# Designing a minibinder for a GMP/IMP nucleotidase

The binder covers a surface formed by helices, a strand and adjoining loops on a GMP/IMP nucleotidase from a Gammaproteobacteria bacterium. Nonpolar side chains lie there alongside acidic and other polar ones. All structures and binding effects described here are computed, not measured.

Target sequence: MHQSQCQPLPEIILLDMDGTLLDLRYDDQFWEQFLPRAYAGHYGIDIETARADLAARLKATRGTLTWYNIDHWSEELGVNILQLKREYNGLIRYRPGTLDFLQRAKSLAIPTVLATNAHPDLVEFKITALHEQGLPFTSFFDAIVTSHQYQAAKESIDFWAALQNDQSFDPKAALFVDDNLAVLKAAATFGIGRCVAVDQPDLSKPPKAVTDYESVTSLDEIQFAS

Starting binder, 94 residues: SRSAYGELTVDNAEDIAFIFRMFARSGRRDRAVELLRELADLSGSPRLEALADAVAAGEGLTPEQIDVLVDAVREIAEGPPDPDRVRAKLARLR

This is the structural model for those sequences.
């Protein structure tokens, strides 16, 4: 029974991409469905063996920058992840209410930064895909920061220290939105004043229970004084 | 005109600059240089060639250098008053 409350205007908005702005279904379906089939086909192994092997490798690196690094996975698996993403033809789309939120932040002239663990090649890929759909993306952001440029995943306090130094903001006056609870924990521990969870990052899956953070299903549920 | 990053338009010049800045800061310096050299070829711009050389050498990026990139993309997309380019743009609107 948690809902957004009207809050003071943030001095900066920090936004995750996958699972927060964009439907995580694209990424979940790629890693859970498409990649295992391509991997199995490439090596001539059965699909269940391929799925189990990939799951174990992914689990072993969860929460680290390596987990997000498609160059690592291309080398480790012997297949070109970016090329497979191009072949996959999954739907890259905004989550409901996201464009309304981004427009509101822009109309209020609130500094807004994209803060993502995504590999830069995947960010470029998604910008291009949205542009081909006639949808704006980059015009909403004053900056992008990737965990790869800091060599630290958002689950690490080191990411947040680097971000504060890079973007010169007061953490207590920041709004951060992300679907990943371990990331929200790191942000809150660092001192980010308002952390909001997205409880249904993949629109094809049921919402998750979120009890430790303010949570929303759509970004347009986030309230602040205007 | 087209590049490896899609059709260049006035509307996506900022997207291209955004992608460039991201690549330059995210360990994808090679991709940032590729973009600059492609745009330099399309525009004939010595300034973009010089910028590509600087980025390849590991030099920092200034806001002025980003503005050069944005301007170059917009110039390629709009074209100078060149009757052949104007005719090509109008044909694409059909």
């Amino acid at each position: 029974m948690h809902q957004s409350q009207c809050q003071p205007l943030p001095e900066i908005i920090l936004l995750d991409m996958d699972g927060t702005l964009l439907d995580l279904r694209y990424d979940d379906q790629f890693w859970e469905q498409f990649l295992p089939r391509a991997y199995a086909g490439h090596y001539g192994i059965d699909i269940e063996t391929a799925r189990a092997d990939l799951a174990a490798r992914l689990k072993a690196t969860r929460g680290t920058l390596t987990w997000y690094n498609i160059d690592h996975w291309s080398e480790e698996l012997g297949v070109n992840i970016l090329q497979l993403k191009r072949e996959y033809n999954g739907l890259i789309r905004y989550r409901p209410g996201t464009l309304d939120f981004l427009q509101r932040a822009k109309s209020l002239a609130i500094p807004t930064v994209l803060a993502t663990n995504a590999h830069p090649d995947l960010v470029e890929f998604k910008i291009t895909a949205l542009h081909e759909q006639g949808l704006p993306f980059t015009s909403f952001f004053d900056a992008i920061v990737t965990s790869h440029q800091y060599q630290a995943a958002k689950e690490s306090i080191d990411f947040w220290a680097a971000l504060q130094n890079d973007q010169s903001f007061d953490p207590k006056a920041a709004l951060f939105v992300d679907d990943n609870l371990a990331v929200l924990k790191a942000a809150a521990t660092f001192g980010i004043g308002r952390c909001v969870a997205v409880d249904q990052p993949d629109l094809s899956k049921p919402p998750k229970a979120v009890t430790d953070y303010e949570s929303v299903t759509s970004l347009d549920e986030i309230q602040f004084a205007s | 005109s087209r590049s490896a990053y899609g059709e260049l338009t006035v509307d996506n010049a900022e997207d291209i600059a955004f992608i460039f800045r991201m690549f330059a800061r995210s360990g994808r310096r090679d991709r940032a240089v590729e973009l600059l050299r492609e745009l330099a070829d399309l525009s004939g711009s010595p300034r973009l060639e010089a910028l590509a050389d600087a980025v390849a050498a590991g030099e920092g990026l200034t806001p002025e250098q980003i503005d050069v990139l944005v301007d170059a993309v917009r110039e390629i997309a709009e074209g100078p008053p060149d009757p052949d380019r104007v005719r090509a743009k109008l044909a694409r609107l059909r």

Each variant is compared with the parent sequence, meaning the best design up to that point.

## 1. S26N

Ser26, in the binder's first helix, rests against target Pro120 and hydrogen-bonds to Thr146. Would you expect S26N to destabilise the complex?

Yes, the complex is likely destabilised, and the parent sequence stays. Asn26 keeps both partners and adds hydrogen bonds to target Gln149, including its backbone. These contacts do not explain the decline, but they show that extra hydrogen bonds need not improve a design.

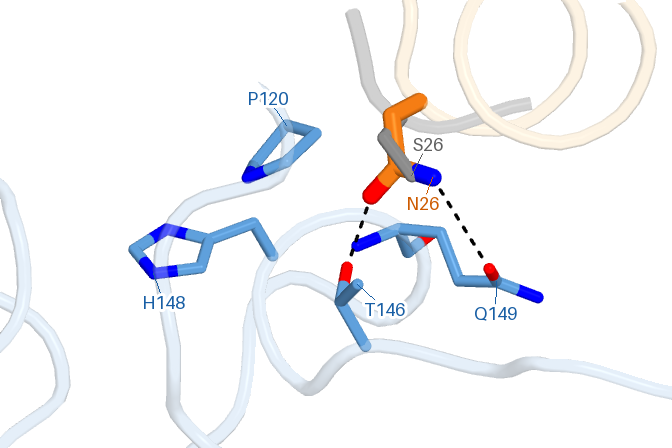
S26N near target Pro120, Thr146, His148 and Gln149, with the old side chain gray, the new one orange and target residues blue. Here and below, any dashes link polar atoms that lie close in one sampled model; a bond that most other predictions lack is treated as absent in the text.

## 2. G79R

Binder Gly79 lies in a loop and has no steady contact with the target. Is G79R an upgrade?

Yes, a predicted upgrade, and it is carried forward. Arg79 makes no lasting contact either. Elsewhere, binder Arg28 gains a hydrogen bond to target His119, binder Phe18 leaves target Ala143, and binder Arg2 comes near the like charge of target Arg86. With such mixed changes, any benefit is probably indirect.

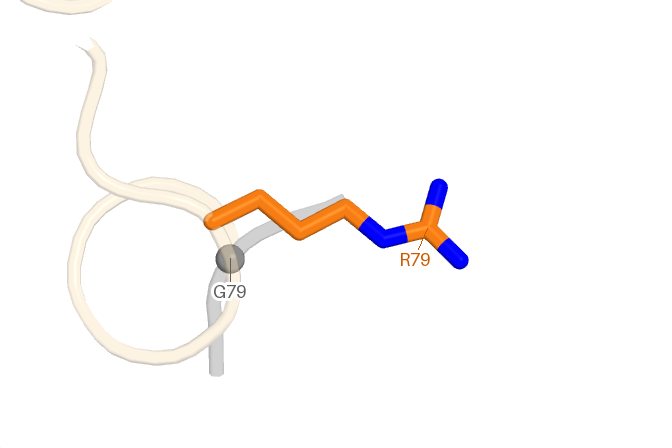
G79R, with no target residue close enough to be drawn.

## 3. S26N/L35K

Binder Ser26 sits against target Pro120, while Leu35, in the binder's second helix, has no regular partner on the target. Does S26N/L35K make the association less stable?

No, the association is predicted to become more stable, and both substitutions enter the parent sequence. Lys35 forms a salt bridge with target Glu124, and Asn26 again hydrogen-bonds to Thr146 and Gln149. Binder Tyr5 settles against target His131, while binder Met22 loses Thr146 and Arg28 loses its bridge to target Asp71.

Since S26N alone fared worse in the earlier background, the new charge pair is the more plausible source of the gain, although L35K is not tested alone.

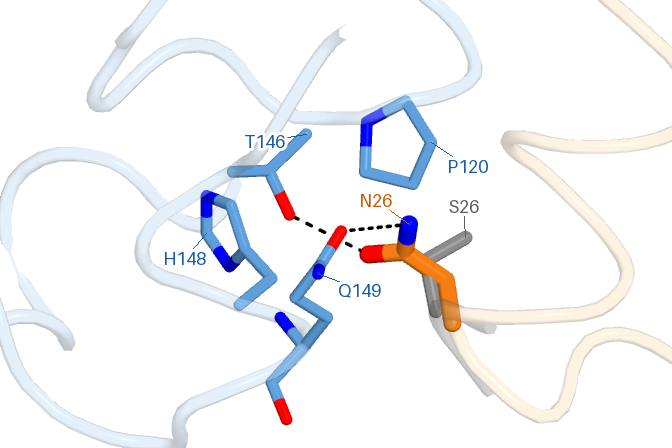
The S26N substitution of this variant, with target Pro120, Thr146, His148 and Gln149.

## 4. K35I

Binder Lys35 pairs with the carboxylate of target Glu124. Would you expect K35I to destabilise the complex?

Yes, the complex is likely destabilised by a large margin, so lysine stays. Ile35 holds no steady contact and the binder shifts. Its Arg31 loses a salt bridge to target Asp121, Tyr5 leaves His131, and Phe18 trades Ile127 for Ala143. Neither leucine nor isoleucine engages the target from this position, which suggests that a long, positive side chain is what suits it.

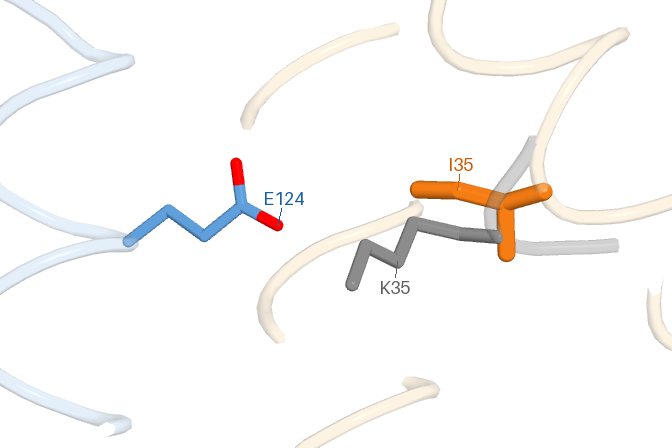
K35I beside target Glu124.

## 5. V55I

Val55 belongs to the binder's third helix and makes no sustained target contact. Is V55I an upgrade?

No, the prediction is more of a sidegrade, and valine is kept. Ile55 also stays off the target, so adding a methylene group here probably matters little to the interface.

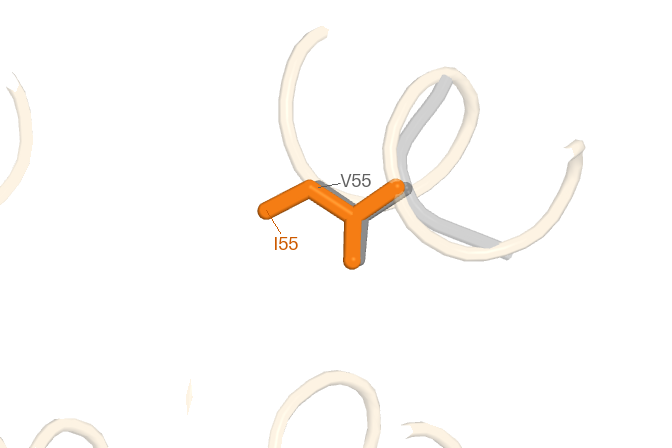
V55I, with no target residue near enough to show.

## 6. F18Y/F23Y

In the binder's first helix, Phe18 nestles against target Ile127, Thr138, Phe141 and Ile144, and Phe23 lies over Pro120, Asp121 and Glu124. Does F18Y/F23Y make the association less stable?

Yes, the modelled association becomes far less stable, and the variant is dropped. No reliable binding arrangement emerges, so new contacts cannot be described. Tyrosine adds a hydroxyl that needs both room and a hydrogen-bond partner, which the largely nonpolar patch around Phe18 may not offer. Either substitution, or both, could be responsible.

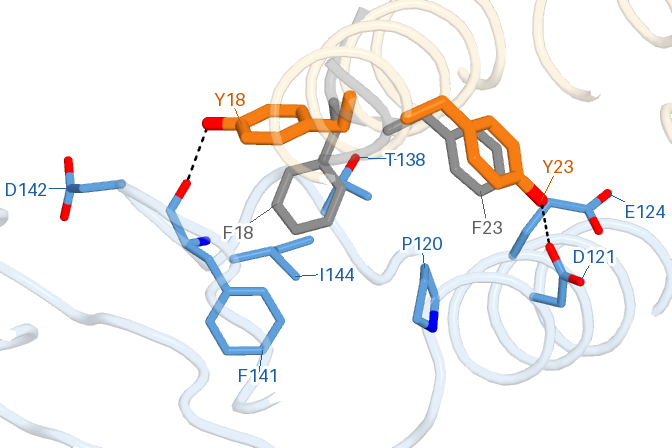
F18Y/F23Y with target Pro120, Asp121, Glu124, Thr138, Phe141, Asp142 and Ile144.

## 7. R31W

From the binder's second helix, Arg31 forms salt bridges with target Asp121 and Glu124. Would you expect R31W to destabilise the complex?

Yes, it is likely destabilised severely, and arginine remains. The binder can no longer be placed with confidence. Tryptophan is bulky and neutral, so it presumably leaves these carboxylates without a countercharge they relied on and may crowd them too.

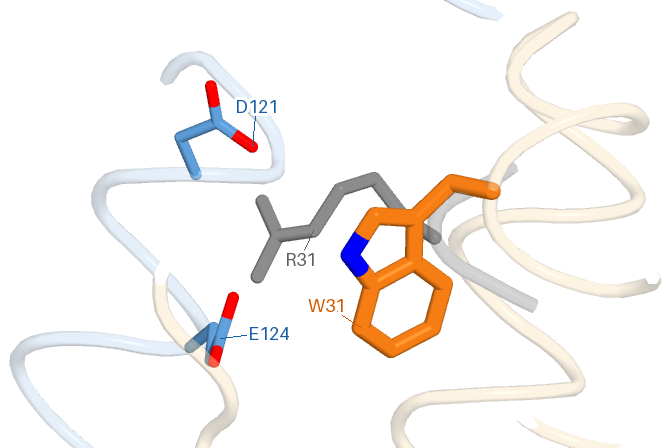
R31W next to target Asp121 and Glu124.

## 8. I19V/R28N

Ile19, in the binder's first helix, touches target Glu124 and Ile127. Arg28, in the loop that follows, makes a salt bridge with target Asp121. Is I19V/R28N an upgrade?

No, it is computed to be a steep downgrade and is not adopted. Where the binder sits becomes uncertain. Valine may leave a gap in the packing, and asparagine has neither the charge nor the reach of arginine, but the two effects cannot be separated.

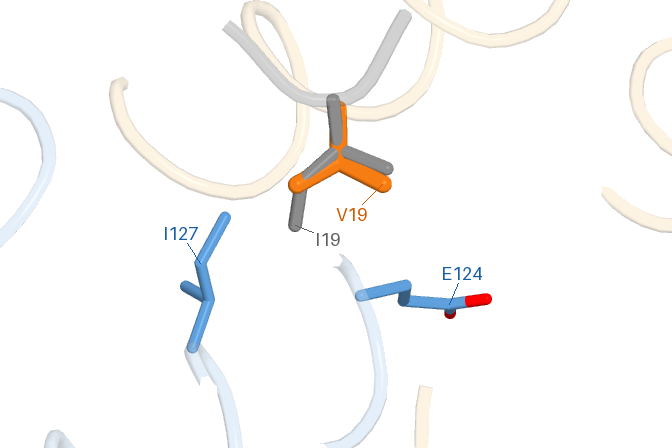
The I19V substitution of this variant, with target Glu124 and Ile127.

## 9. D15N/F23R

Asp15, in the binder's first helix, touches and hydrogen-bonds to target Thr138, while binder Phe23 covers Pro120, Asp121 and Glu124. Does D15N/F23R make the association less stable?

Yes, predicted stability falls sharply, and the parent sequence stands. The model finds no trustworthy placement. Arginine might seem a match for the nearby acids, but it gives up the flat nonpolar ring that covers Pro120. Asparagine, lacking aspartate's charge, may also accept a weaker hydrogen bond. Neither can be blamed alone.

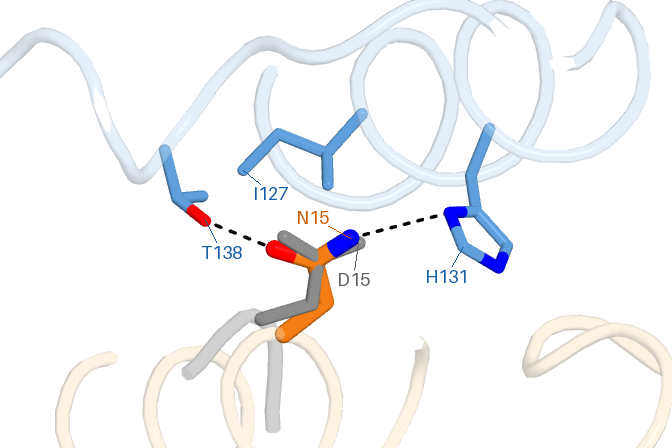
The D15N substitution of this variant, with target Ile127, His131 and Thr138.

## 10. N12H

Asn12, in the binder's first helix, only grazes target His131. Would you expect N12H to destabilise the complex?

No, complex stability likely stays about the same, and asparagine is retained. His12 likewise just brushes His131. Binder Asp15 picks up contact with target Ile127 and a hydrogen bond to His131, while binder Tyr5 loses its hold on that histidine. These changes at the rim may roughly cancel.

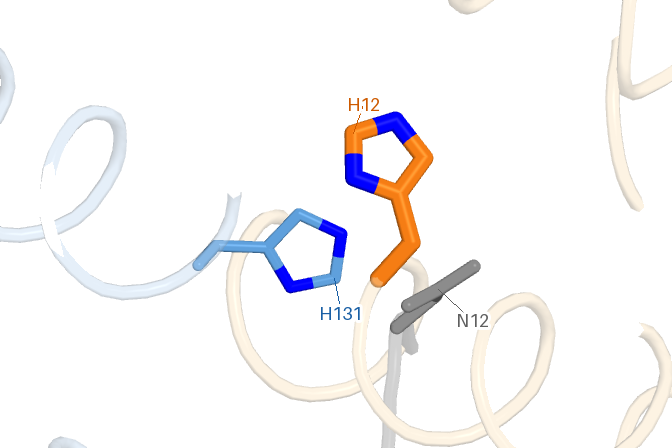
N12H near target His131.

## 11. F18G/R31Y

Binder Phe18 fills the patch made by target Ile127, Thr138, Phe141 and Ile144, and binder Arg31 bridges Asp121 and Glu124. Is F18G/R31Y an upgrade?

No, the prediction is a major downgrade, and both substitutions are discarded. The complex has no dependable geometry. Glycine removes the ring altogether and tends to loosen helices, while tyrosine removes the positive charge. The latter echoes R31W, though the share of each substitution is unknown.

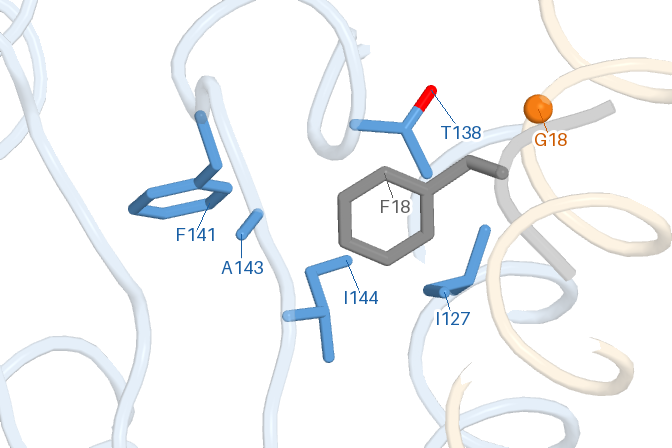
The F18G substitution of this variant, with target Ile127, Thr138, Phe141, Ala143 and Ile144.

## 12. M22R

Met22, in the binder's first helix, is tucked against target Pro120, Val123 and Ile144. Does M22R make the association less stable?

Yes, the association is expected to be much less stable, so methionine stays. No convincing binding mode is found. Arginine is flexible like methionine but longer and charged, and burying it among these nonpolar side chains is probably costly.

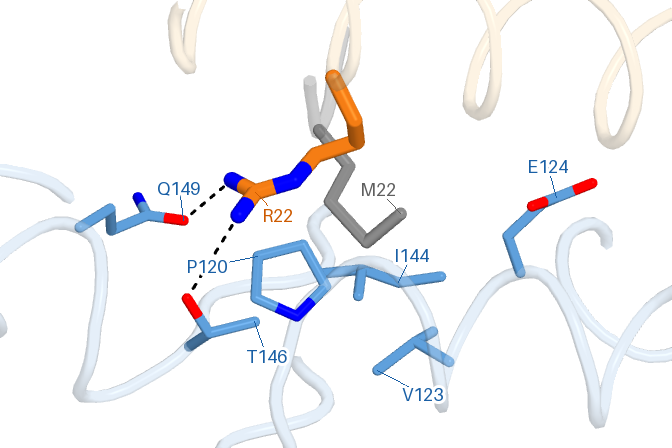
M22R with target Pro120, Val123, Glu124, Ile144, Thr146 and Gln149.

## 13. M22W

The same binder methionine occupies the space between target Pro120, Val123 and Ile144. Would you expect M22W to destabilise the complex?

Yes, it is likely destabilised greatly, and the parent sequence is unchanged. The binder's position is again unresolved. Hydrophobicity alone seems insufficient, as the broad, rigid indole may not fit where a slender chain does. Together with M22R, this suggests a site that is selective for size and shape.

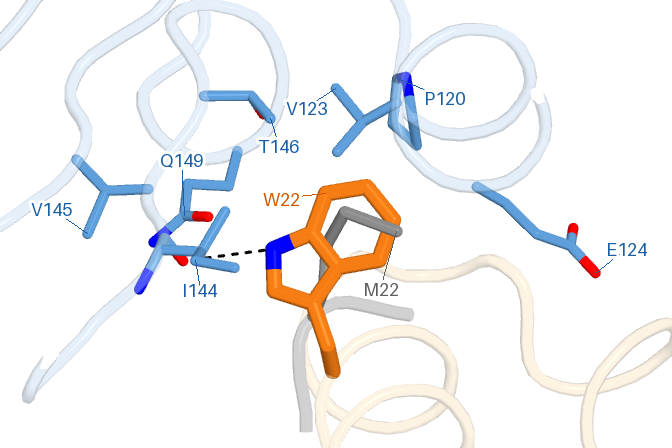
M22W with target Pro120, Val123, Glu124, Ile144, Val145, Thr146 and Gln149.

## 14. D67S

Asp67, in the binder's fourth helix, has no persistent contact with the target. Is D67S an upgrade?

No, it is modelled as a sidegrade and is not taken up. Ser67 finds no target partner either, so this charge appears to matter little to the interface.

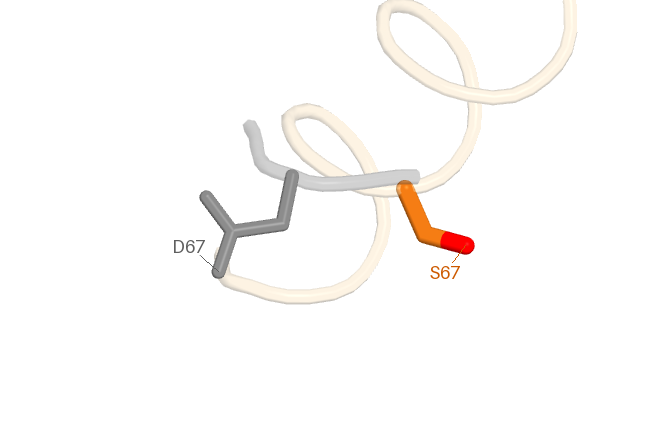
D67S with the old binder laid onto the new pose and no target residue close enough to draw.

## 15. Q65G

Gln65 also sits in the binder's fourth helix without steadily touching the target. Does Q65G make the association less stable?

No, the association is predicted to become more stable, and the substitution is kept. Gly65 makes no steady contact, so the interface does not explain the gain. A subtle change in the binder's own fold is one possibility.

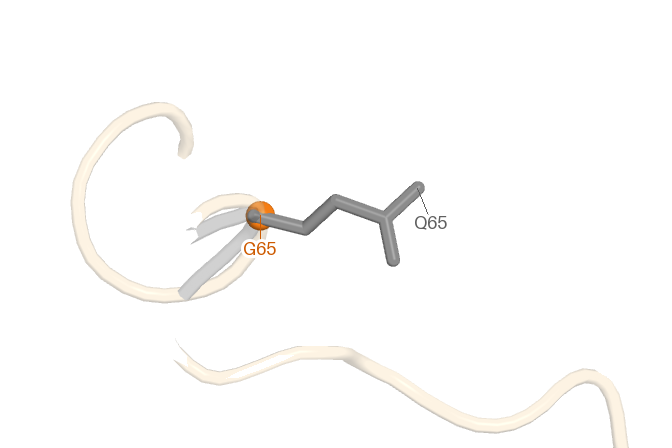
Q65G, with no target residue within drawing range.

## What this target wants from a binder

The best design carries S26N/L35K/Q65G/G79R. It is predicted to be far better than the start, with a confidently modelled interface.

Final sequence: SRSAYGELTVDNAEDIAFIFRMFARNGRRDRAVEKLRELADLSGSPRLEALADAVAAGEGLTPEGIDVLVDAVREIAERPPDPDRVRAKLARLR

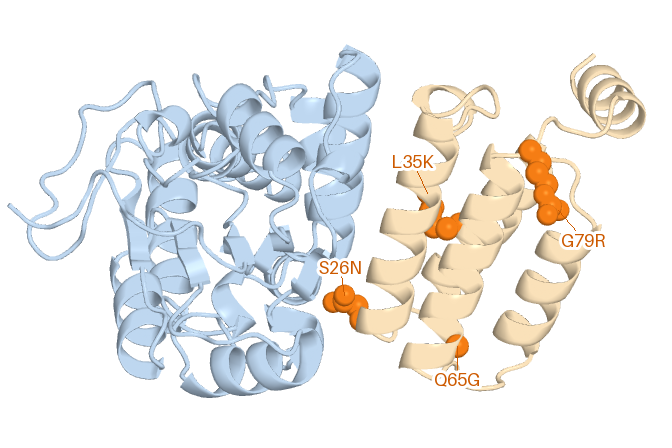
The whole final complex, with the target pale blue, the binder pale orange and side chains that differ from the start as orange spheres.

The predictions favor a nonpolar face on the binder's first helix: Phe18 against target Ile127, Thr138, Phe141 and Ile144, Ile19 against Ile127 and Glu124, and Phe23 over Pro120. Position 22 suits a slender, uncharged chain such as methionine to meet Pro120, Val123 and Ile144. Only Met22 among these is tested by itself, so the case for the others rests on contacts and paired substitutions.

Beside that face, they favor long, positive side chains for the target's acids: binder Arg28 for Asp121, Arg31 for Asp121 and Glu124, and Lys35 for Glu124. At the edges of the final model, binder Arg25 pairs with target Asp166, Asp15 hydrogen-bonds to Thr138, and Tyr5 and the backbone of Ala4 meet His131. Binder Asn26 hydrogen-bonds to Thr146 and Gln149, though it brings no predicted benefit alone.

The predictions argue against charge or extra bulk at binder position 22 and against neutral replacements at 31 or 35, and they suggest caution with both phenylalanines. Positions 12, 55 and 67 tolerate the substitutions tried, while the gains at 65 and 79 offer no clear chemical rule to reuse.